Q: The target is a fucosyltransferase from Meloidogyne: MPLNSNFLNMSFGFRMDTPGASPYGFAALLDQESKPNKDKLYEYIKKLIAKKNKPIAWFVSHCSTHSGREWIAKEMQKYINIDIYGNCGPLQCSKGGKCLQMLDTDYYFYFAAENSLCLDYLTEKIWDQGLGYFSVPIVLKRSFVEHLLPPASFIAVDDYQNIEEFTFYLLDLINKPQEYMQYLLWRFDYVSIKMNSNTDPRAEKLFGVCQICKLTQMNPRPIITISSPINEWWDKSCDPPEYLINKFKKKEDEQ

The starting nanobody, numbered sequentially along its chain: QVQLQESGGGLVQPGGSLRLSCAASGSTVPPSAMGWYRQVPGKERELVATILKVGIPNFADSARGRFTISRGNAKNTVYLQMNNLKPEDTAVYYCWSYLRSGKGYSTWGQGTQVTVSS

Folding the sequences together gives this model.
């Protein structure tokens, strides 16, 4: 009997414990006994979609970043509303998760943009706000995240030639509930698990190791699939500041 | 193909109201989004309000609470009710639509002047 490959696959996720990052979560394939009732899940999702009436939520406190996510959001705001909560926007959210429940009932999308674009750099933005609720996370760069996320669980900005085209795709999805729903159906086959964050900086590396221990002791054990070869992973860790947004600006100039 | 015709602009005193309307013609399907942008000379065109086919509105901060937007999908029309107008609302107001036909495209109207002065 081959050993469950979850331990080997999880070792690539813990590279995210390098300086400046720690693992915040993972996605696991459900075995048959763990799968939810398909009809109940489908009807629950349909009921949530029927209640949604706001395009995009974004909880953010850092307003100038290496990823340039703020420029992307500003370009999107020419055509679609983004409700910006926290220090970088006009909205405030009461404590206790009432705002987070709006991600289930009110919002179609969550802007799960990281402040830096690095391979395997996925924080609470995706694992908590993005995948932990019934809204569809928006990420900036597909190639840095897709190997860690369920298939068809997110939308990537860099799949599009420009921000206008990307934004119009979102408008079209809002108008097409059955197509929008396809981004929520991964929950039949997968679960996303948020891991506790460290509260003591000195123990942050040790909690990374303890997260491996938690994963190996789960029953059923999660299966984490990492699709990129190790040598490619070592060669590409982070984009330079504003690399992605400069590509968009360059394409606009060539038009 | 799609043509947009605005109406309802004009001169109004501060605190007053105007209702803009825009009809889209030349398409057999309702636009995915319709709305209004405005432009002051020397500045970039800015969002005022848009509304999706499914009725979800989008407002600029300067318009939220004072303006309302609605659309009649049967006649492909969009309406902007502007209340409590201020001098800073003075601009040319452009109707906008986004139509998903094939790749999708935006269309702009010719604009209607709104002037708020005593």
């Amino acid at each position: 009997m081959p050993l469950n490959s979850n331990f080997l696959n999880m070792s690539f996720g813990f590279r995210m414990d390098t300086p400046g990052a720690s693992p915040y979560g993972f996605a696991a394939l459900l075995d048959q006994e763990s799968k939810p009732n398909k009809d109940k899940l489908y009807e629950y999702i349909k009921k949530l979609i029927a209640k949604k009436n706001k395009p995009i939520a974004w909880f953010v406190s850092h307003c100038s970043t290496h990823s340039g996510r703020e420029w992307i959001a500003k370009e999107m705001q020419k055509y679609i509303n983004i409700d910006i909560y926290g220090n970088c926007g006009p909205l405030q959210c009461s404590k206790g998760g009432k705002c987070l429940q709006m991600l289930d009932t009110d919002y179609y999308f969550y802007f799960a943009a990281e402040n830096s674009l690095c391979l395997d750099y996925l924080t609470e933005k995706i694992w908590d706000q993005g995948l932990g609720y019934f809204s569809v996370p928006i990420v900036l760069k597909r190639s840095f995240v897709e190997h860690l996320l369920p298939p068809a669980s997110f939308i990537a900005v860099d799949d599009y030639q420009n921000i206008e085209e990307f934004t119009f795709y979102l408008l079209d999805l809002i108008n097409k509930p059955q197509e929008y729903m396809q981004y929520l159906l991964w929950r039949f086959d997968y679960v996303s698990i948020k891991m506790n964050s460290n509260t003591d900086p000195r123990a942050e590396k040790l909690f990374g190791v303890c997260q491996i221990c938690k994963l190996t002791q789960m029953n059923p054990r999660p299966i984490i699939t990492i699709s990129s070869p190790i040598n490619e992973w070592w060669d590409k860790s982070c984009d330079p500041p504003e690399y992605l947004i400069n590509k968009f600006k360059k394409k606009e100039d060539e038009q | 193909q799609v043509q947009l015709q605005e109406s309802g602009g004009g001169l109004v005193q501060p605190g007053g109201s105007l209702r803009l309307s825009c009809a889209a013609s030349g398409s057999t399907v309702p636009p995915s989004a319709m709305g209004w942008y405005r432009q002051v000379p020397g500045k970039e065109r800015e969002l005022v309000a848009t509304i999706l086919k499914v009725g979800i509105p989008n407002f600029a901060d300067s318009a939220r609470g004072r303006f309302t937007i609605s659309r009649g999908n049967a006649k492909n029309t969009v309406y902007l009710q502007m209340n409590n107008l201020k001098p800073e609302d003075t601009a040319v107001y452009y109707c906008w639509s986004y139509l998903r036909s094939g790749k999708g495209y935006s269309t702009w109207g010719q604009g209607t002047q709104v002037t708020v002065s005593s």

A: No binding was measured; every structure and outcome here is a computed prediction.

Q: The first round is A33->V + I56->V + R100->K. In the binder, A33 grazes target L171, I56 in CDR2 rests against target N53 and Y108, and R100 in CDR3 forms a salt bridge with target D172, close to target K176. Does this impair predicted binding?

A: Yes, severely. No reliable pose emerges, and the loss cannot be assigned to any one edit. The starting design remains the template.

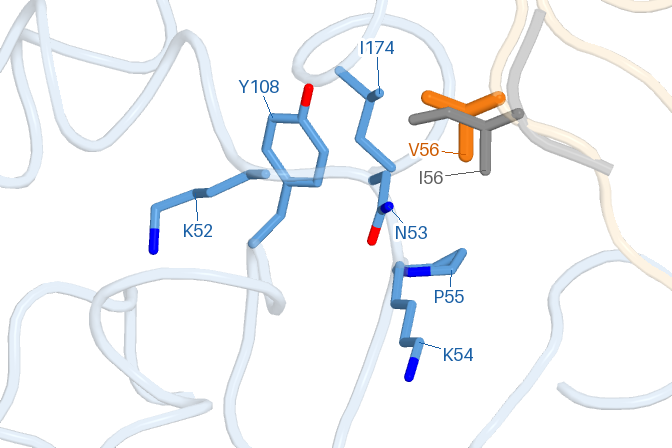
I56->V near target N53, P55 and Y108, with the old side chain gray, the new one orange and target residues blue. Dashes in these pictures mark polar contacts in a single prediction; a bond that most other predictions lack is treated as absent in the text.

Q: Next is S32->G + K53->R + I56->R. S32 in CDR1 has a backbone hydrogen bond with target N175, which binder K53 brushes, and I56 meets target N53 and Y108. Does this favour binding or disfavour it?

A: The prediction strongly disfavours it, leaving the binder's placement uncertain. A long, charged arginine may suit the site of I56 poorly, though the other edits could be responsible.

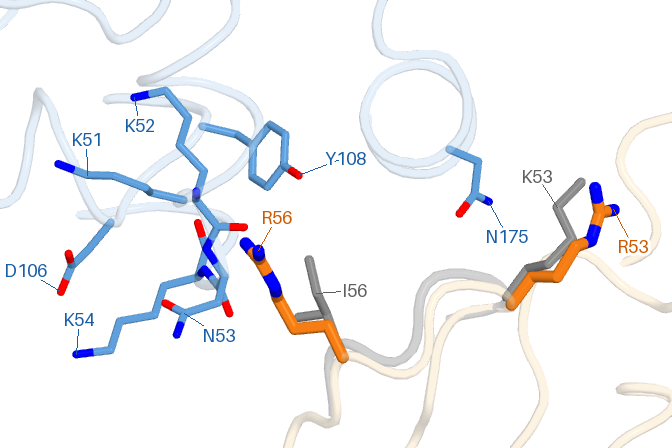
I56->R and K53->R, laid onto the template's pose, near target N53, Y108 and N175.

Q: Consider V54->N + N58->T + K103->H. V54 lightly touches target I174 and N175, and K103 skims target E165. N58 lies against target I80 and N81, hydrogen bonding to the latter's backbone. Is this variant stronger than the template, or weaker?

A: Much weaker, as modelled, with no dependable complex. Threonine may be too short to keep that bond, but its effect is not isolated.

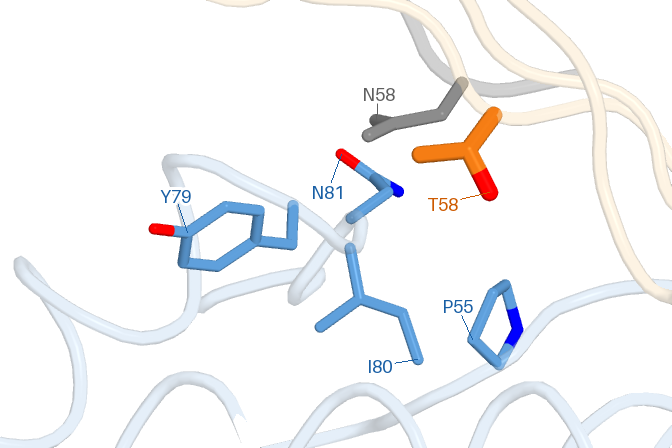
N58->T beside target I80 and N81.

Q: With R100->K alone, replacing the arginine that pairs with target D172 near K176, does the binder become less sticky?

A: No, it is predicted to become far stickier, and this becomes the template. Lysine still touches D172, although the salt bridge is gone and binder I56 loses target Y108. The positive charge no longer sits close to target K176, so relief of repulsion may explain the gain.

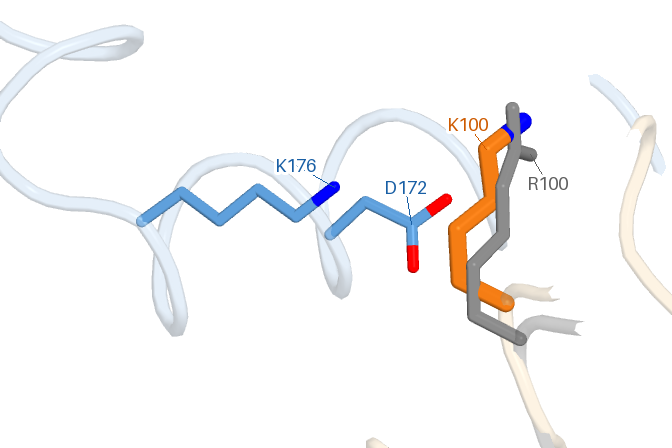
R100->K with target D172 and K176.

Q: Now S32->D + I56->V + S106->R. S32 bonds to target N175, I56 now lies against target N53 and P55, and S106 in CDR3 grazes target F168. Is binding impaired?

A: Yes, heavily in the prediction, which finds no settled pose. Aspartate could be repelled by target D172, on the same helix as N175, but any of the edits might be the cause.

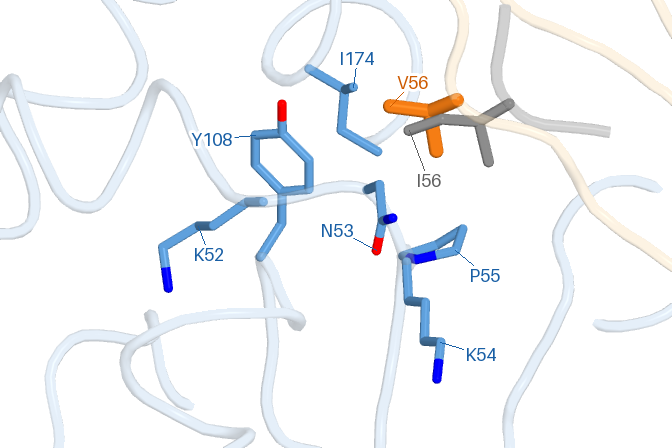
I56->V among target N53, P55, Y108 and I174.

Q: What about S32->R + Y98->H + S106->G? S32 bonds to target N175 and S106 skims target F168, while Y98 in CDR3 leans on F168 and hydrogen bonds to target D172. Favourable or unfavourable?

A: Very unfavourable, by computation, with no trustworthy placement. Histidine has a smaller ring and lacks tyrosine's hydroxyl, which may matter, though the other edits cloud the reading.

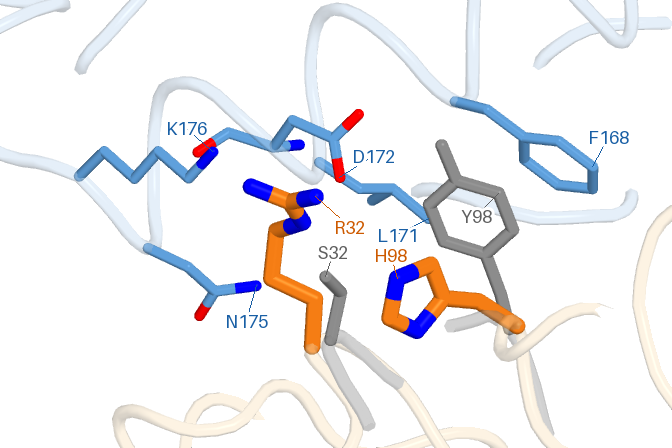
S32->R and Y98->H, laid onto the template's pose, near target F168, D172 and N175.

Q: Take I56->V by itself, at the contact with target N53 and P55. A stronger binder than the template, or a weaker one?

A: A far weaker one is predicted, and the pose becomes uncertain. Valine is just one carbon smaller, so in this template the fit against the target loop may depend on that extra reach.

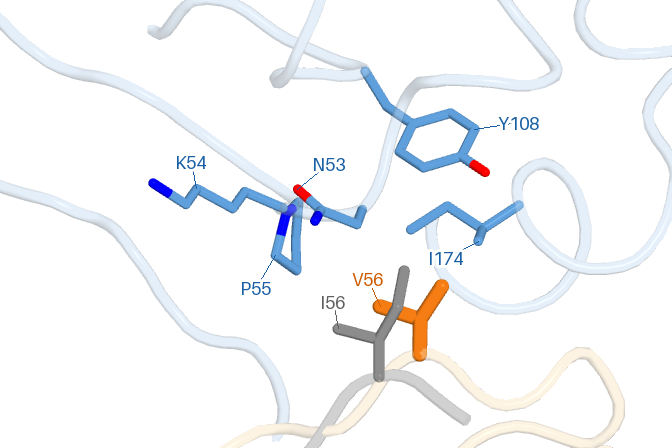
I56->V near target N53, P55 and Y108.

Q: Y98->I replaces the ring that touches target F168 and bonds to D172. Does the binder become less sticky?

A: Yes, it is expected to be much less sticky, with no convincing complex. Isoleucine is hydrophobic but offers neither an aromatic face nor a hydrogen bond donor in its side chain. This stretch of helix probably rewards having both.

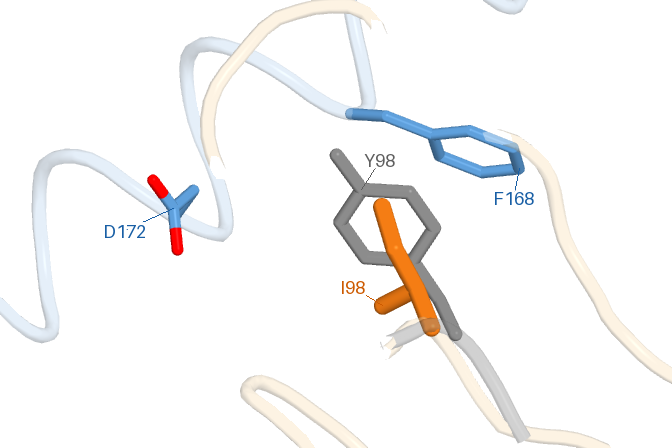
Y98->I beside target F168 and D172.

Q: Next comes I56->V + P57->L + S101->E. I56 meets target N53 and P55, P57 brushes target N81, and S101 in CDR3 has no lasting target contact. Does this impair binding?

A: No, predicted binding improves greatly, and all three edits enter the template. V56 keeps target N53 and P55 and adds Y108 and I174. L57 only grazes the target, and E101 has no steady contact. Nearby, binder L52 gains contact with target N175, binder K53 trades its packing against N175 for a backbone hydrogen bond, and binder V54 settles against target I174.

Since I56->V alone was harmful, its effect depends on its partners. Removing the rigid proline may let CDR2 seat more closely, but a contribution from E101 cannot be excluded.

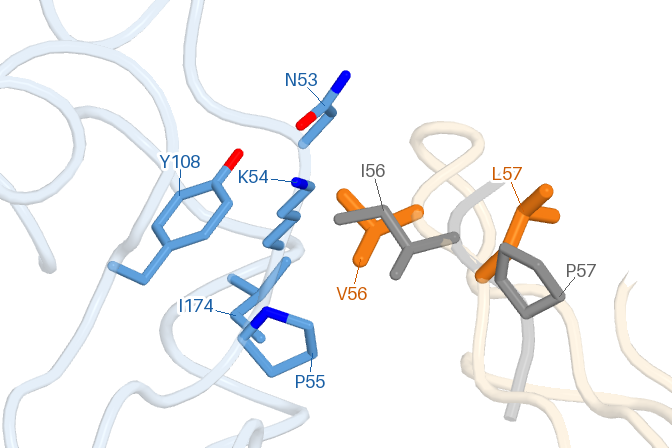
I56->V and P57->L near target N53, P55, Y108 and I174.

Q: Then L52->Y + Y98->R + K103->T. L52 in CDR2 nestles against target L171, I174 and N175, Y98 engages target F168 and D172, and K103 makes no steady contact. Does this favour binding or disfavour it?

A: It is strongly disfavoured in the model, which cannot place the binder reliably. Tyrosine may crowd the space leucine fills, and arginine gives up the ring at 98. The two effects cannot be separated.

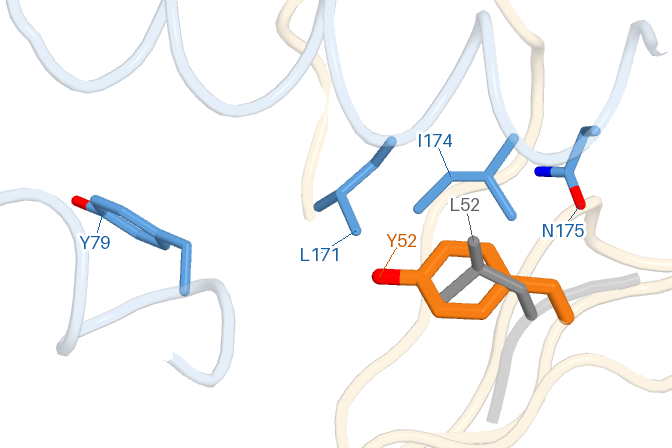
L52->Y facing target L171, I174 and N175.

Q: F59->I changes a CDR2 residue whose backbone hydrogen bonds to target N81. Stronger than the template, or weaker?

A: Neither; predicted binding is about equivalent, and the template stays. I59 keeps the bond, which needs no aromatic ring. Binder N58 loses its packing against N81 and framework R64 its hydrogen bond to it, at little apparent cost.

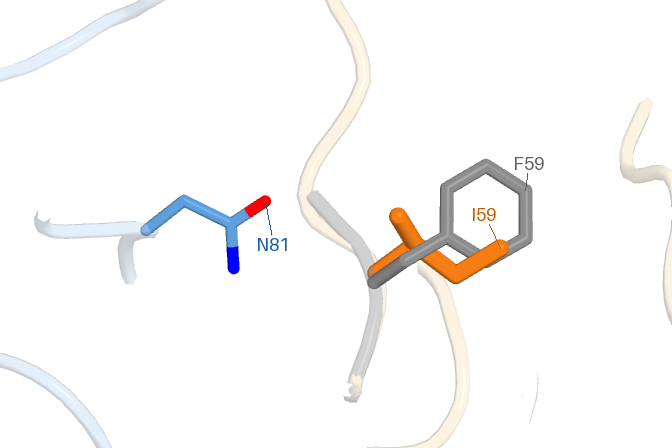
F59->I beside target N81.

Q: With L57->R, where leucine only skims target P55 and N81, does the binder become less sticky?

A: No, it is modelled as about equally sticky, so the edit is not kept. Arginine makes the same faint contacts, suggesting that this side chain stays largely out of the interface. Binder R64 gains a salt bridge with target D83, without clear benefit.

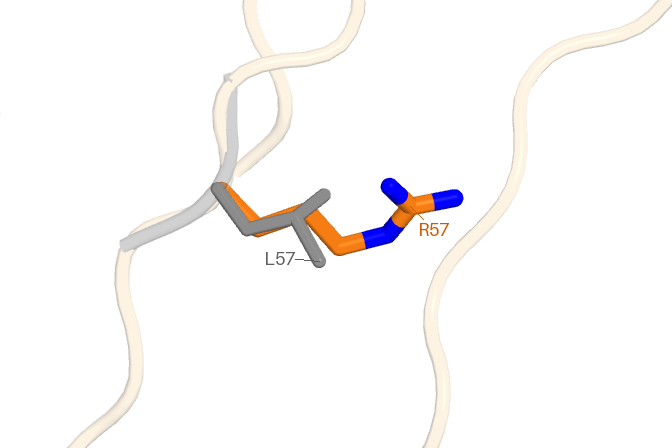
L57->R, with no target residue close enough to be drawn.

Q: Now S32->N + L52->V + L57->P. S32 has its backbone bond to target N175, L52 contacts target L171, I174 and N175, and L57 brushes target P55 and N81. Is binding impaired?

A: Yes, predicted binding drops sharply, despite new contacts. N32 keeps its bond and adds one to target D172, binder N58 gains target P55 and a bond to the backbone of Y79, and binder R64 pairs with target D83. However, V52 loses target I174 and binder V56 loses P55. The shorter side chain at 52 or the restored proline may loosen the fit of CDR2.

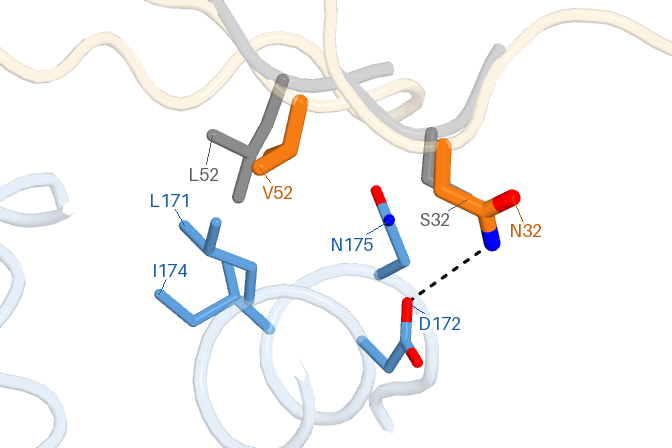
L52->V and S32->N near target L171, D172, I174 and N175.

Q: L57->Y puts a ring where leucine grazes target P55 and N81. Favourable or unfavourable?

A: Strongly unfavourable in the prediction, with no secure pose. Leucine's faint contacts do not explain this. Because arginine was tolerated, the trouble may be the ring's rigid shape more than its size.

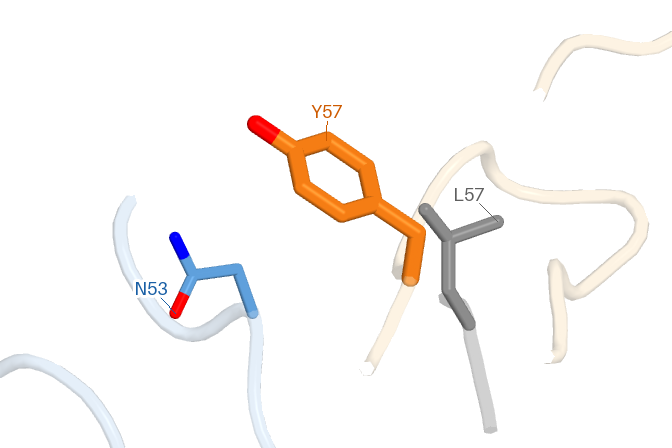
L57->Y near target N53.

Q: Consider L52->S + N58->E + K100->M. L52 lies against target L171, I174 and N175, N58 holds target I80 and N81, and K100 in this template forms a salt bridge with target D172. A stronger binder, or a weaker one?

A: A weaker one is predicted, and it docks differently. E58 bonds to target Y42, pairs with K46 and touches Q178. M100 meets target A152, Q182 and Y183, while S52 grazes target Q182 and L185. Changing a hydrophobic contact, a hydrogen bond partner and a charge together probably removes too much support for the original pose.

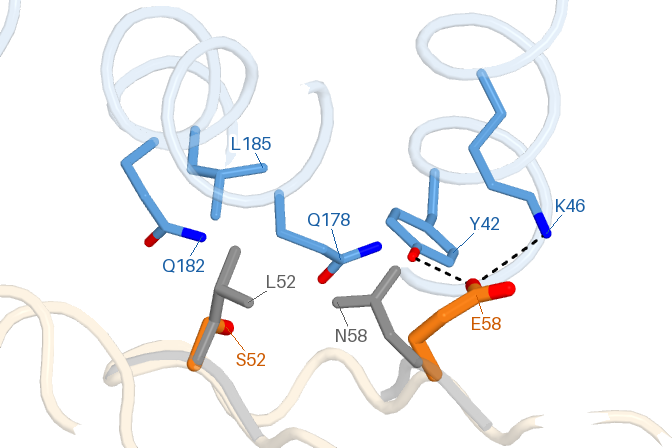
N58->E and L52->S, with the old binder laid onto the new pose, near target Y42, K46, Q182 and L185.

Q: Next is V54->L + L57->R + F59->H. V54 rests against target I174 and N175, with a backbone bond to N175. L57 skims target P55 and N81, and F59 bonds through its backbone to N81. Does the binder become less sticky?

A: Yes, far less by prediction, and no stable placement is found. L57->R alone was tolerated, so suspicion falls on the other edits or the combination. Leucine may be too long for the space at 54.

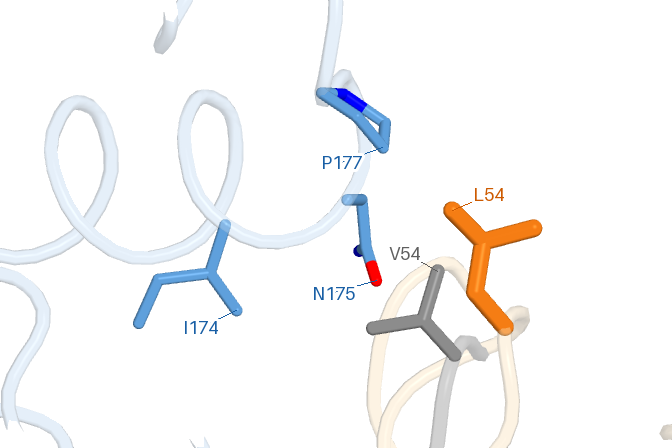
V54->L beside target I174, N175 and P177.

Q: N58->Y replaces the asparagine that lies against target I80 and N81 and bonds to the N81 backbone. Does it impair binding?

A: Yes, the computed loss is large, and the pose is unresolved. A bulky ring probably cannot fit where the small amide reaches the target's backbone.

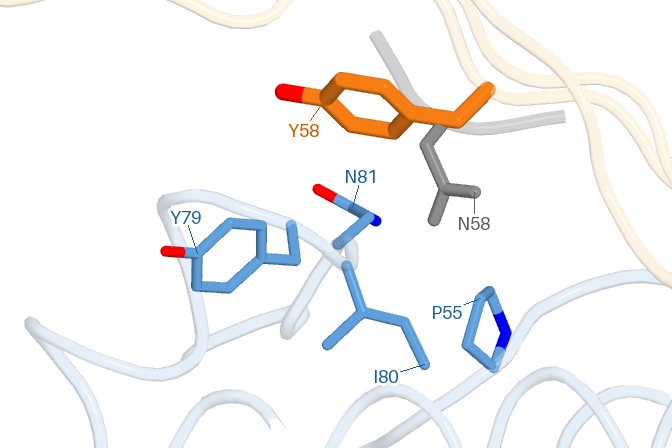
N58->Y near target Y79, I80 and N81.

Q: Which design is best overall?

A: The template carrying R100->K + I56->V + P57->L + S101->E. It is predicted to bind far better than the start, with a confidently modelled interface.

Its sequence is: QVQLQESGGGLVQPGGSLRLSCAASGSTVPPSAMGWYRQVPGKERELVATILKVGVLNFADSARGRFTISRGNAKNTVYLQMNNLKPEDTAVYYCWSYLKEGKGYSTWGQGTQVTVSS

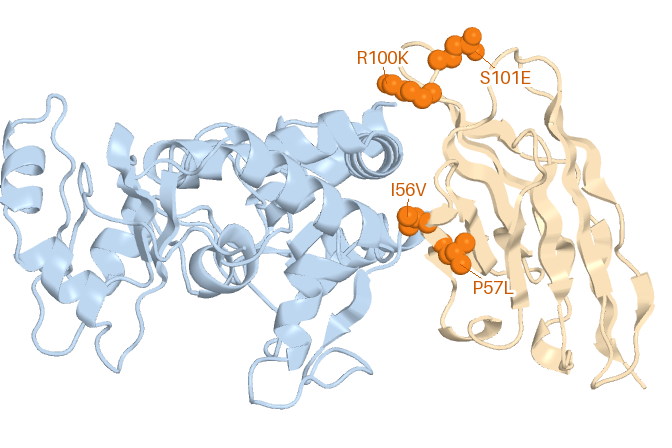
The final complex, with the target pale blue, the binder pale orange and side chains that differ from the start as orange spheres.

Q: What does this target want from a binder?

A: Along the target helix from F168 to N175, the predictions favour tyrosine at binder 98, meeting both F168 and D172, and lysine over arginine at 100, near D172 and K176. Medium and small aliphatic side chains, binder L52 and V54, cover the patch around target I174, while binder S32, K53 and V54 make backbone hydrogen bonds with target N175.

At the target loops, they favour a small amide at binder 58 for the N81 backbone. Valine at 56 is favoured only alongside L57 and E101. Binder W96, against target Y79 and F168, and Y37, bonded to the target K78 backbone, also support the interface but were never varied.

Positions 57 and 59 allow some change, tolerating arginine and isoleucine respectively as single edits. The predictions argue against tyrosine at 57 or 58 and against giving up the tyrosine at 98. Less certainly, since those edits came in groups, they discourage resizing the side chains at 52 and 54.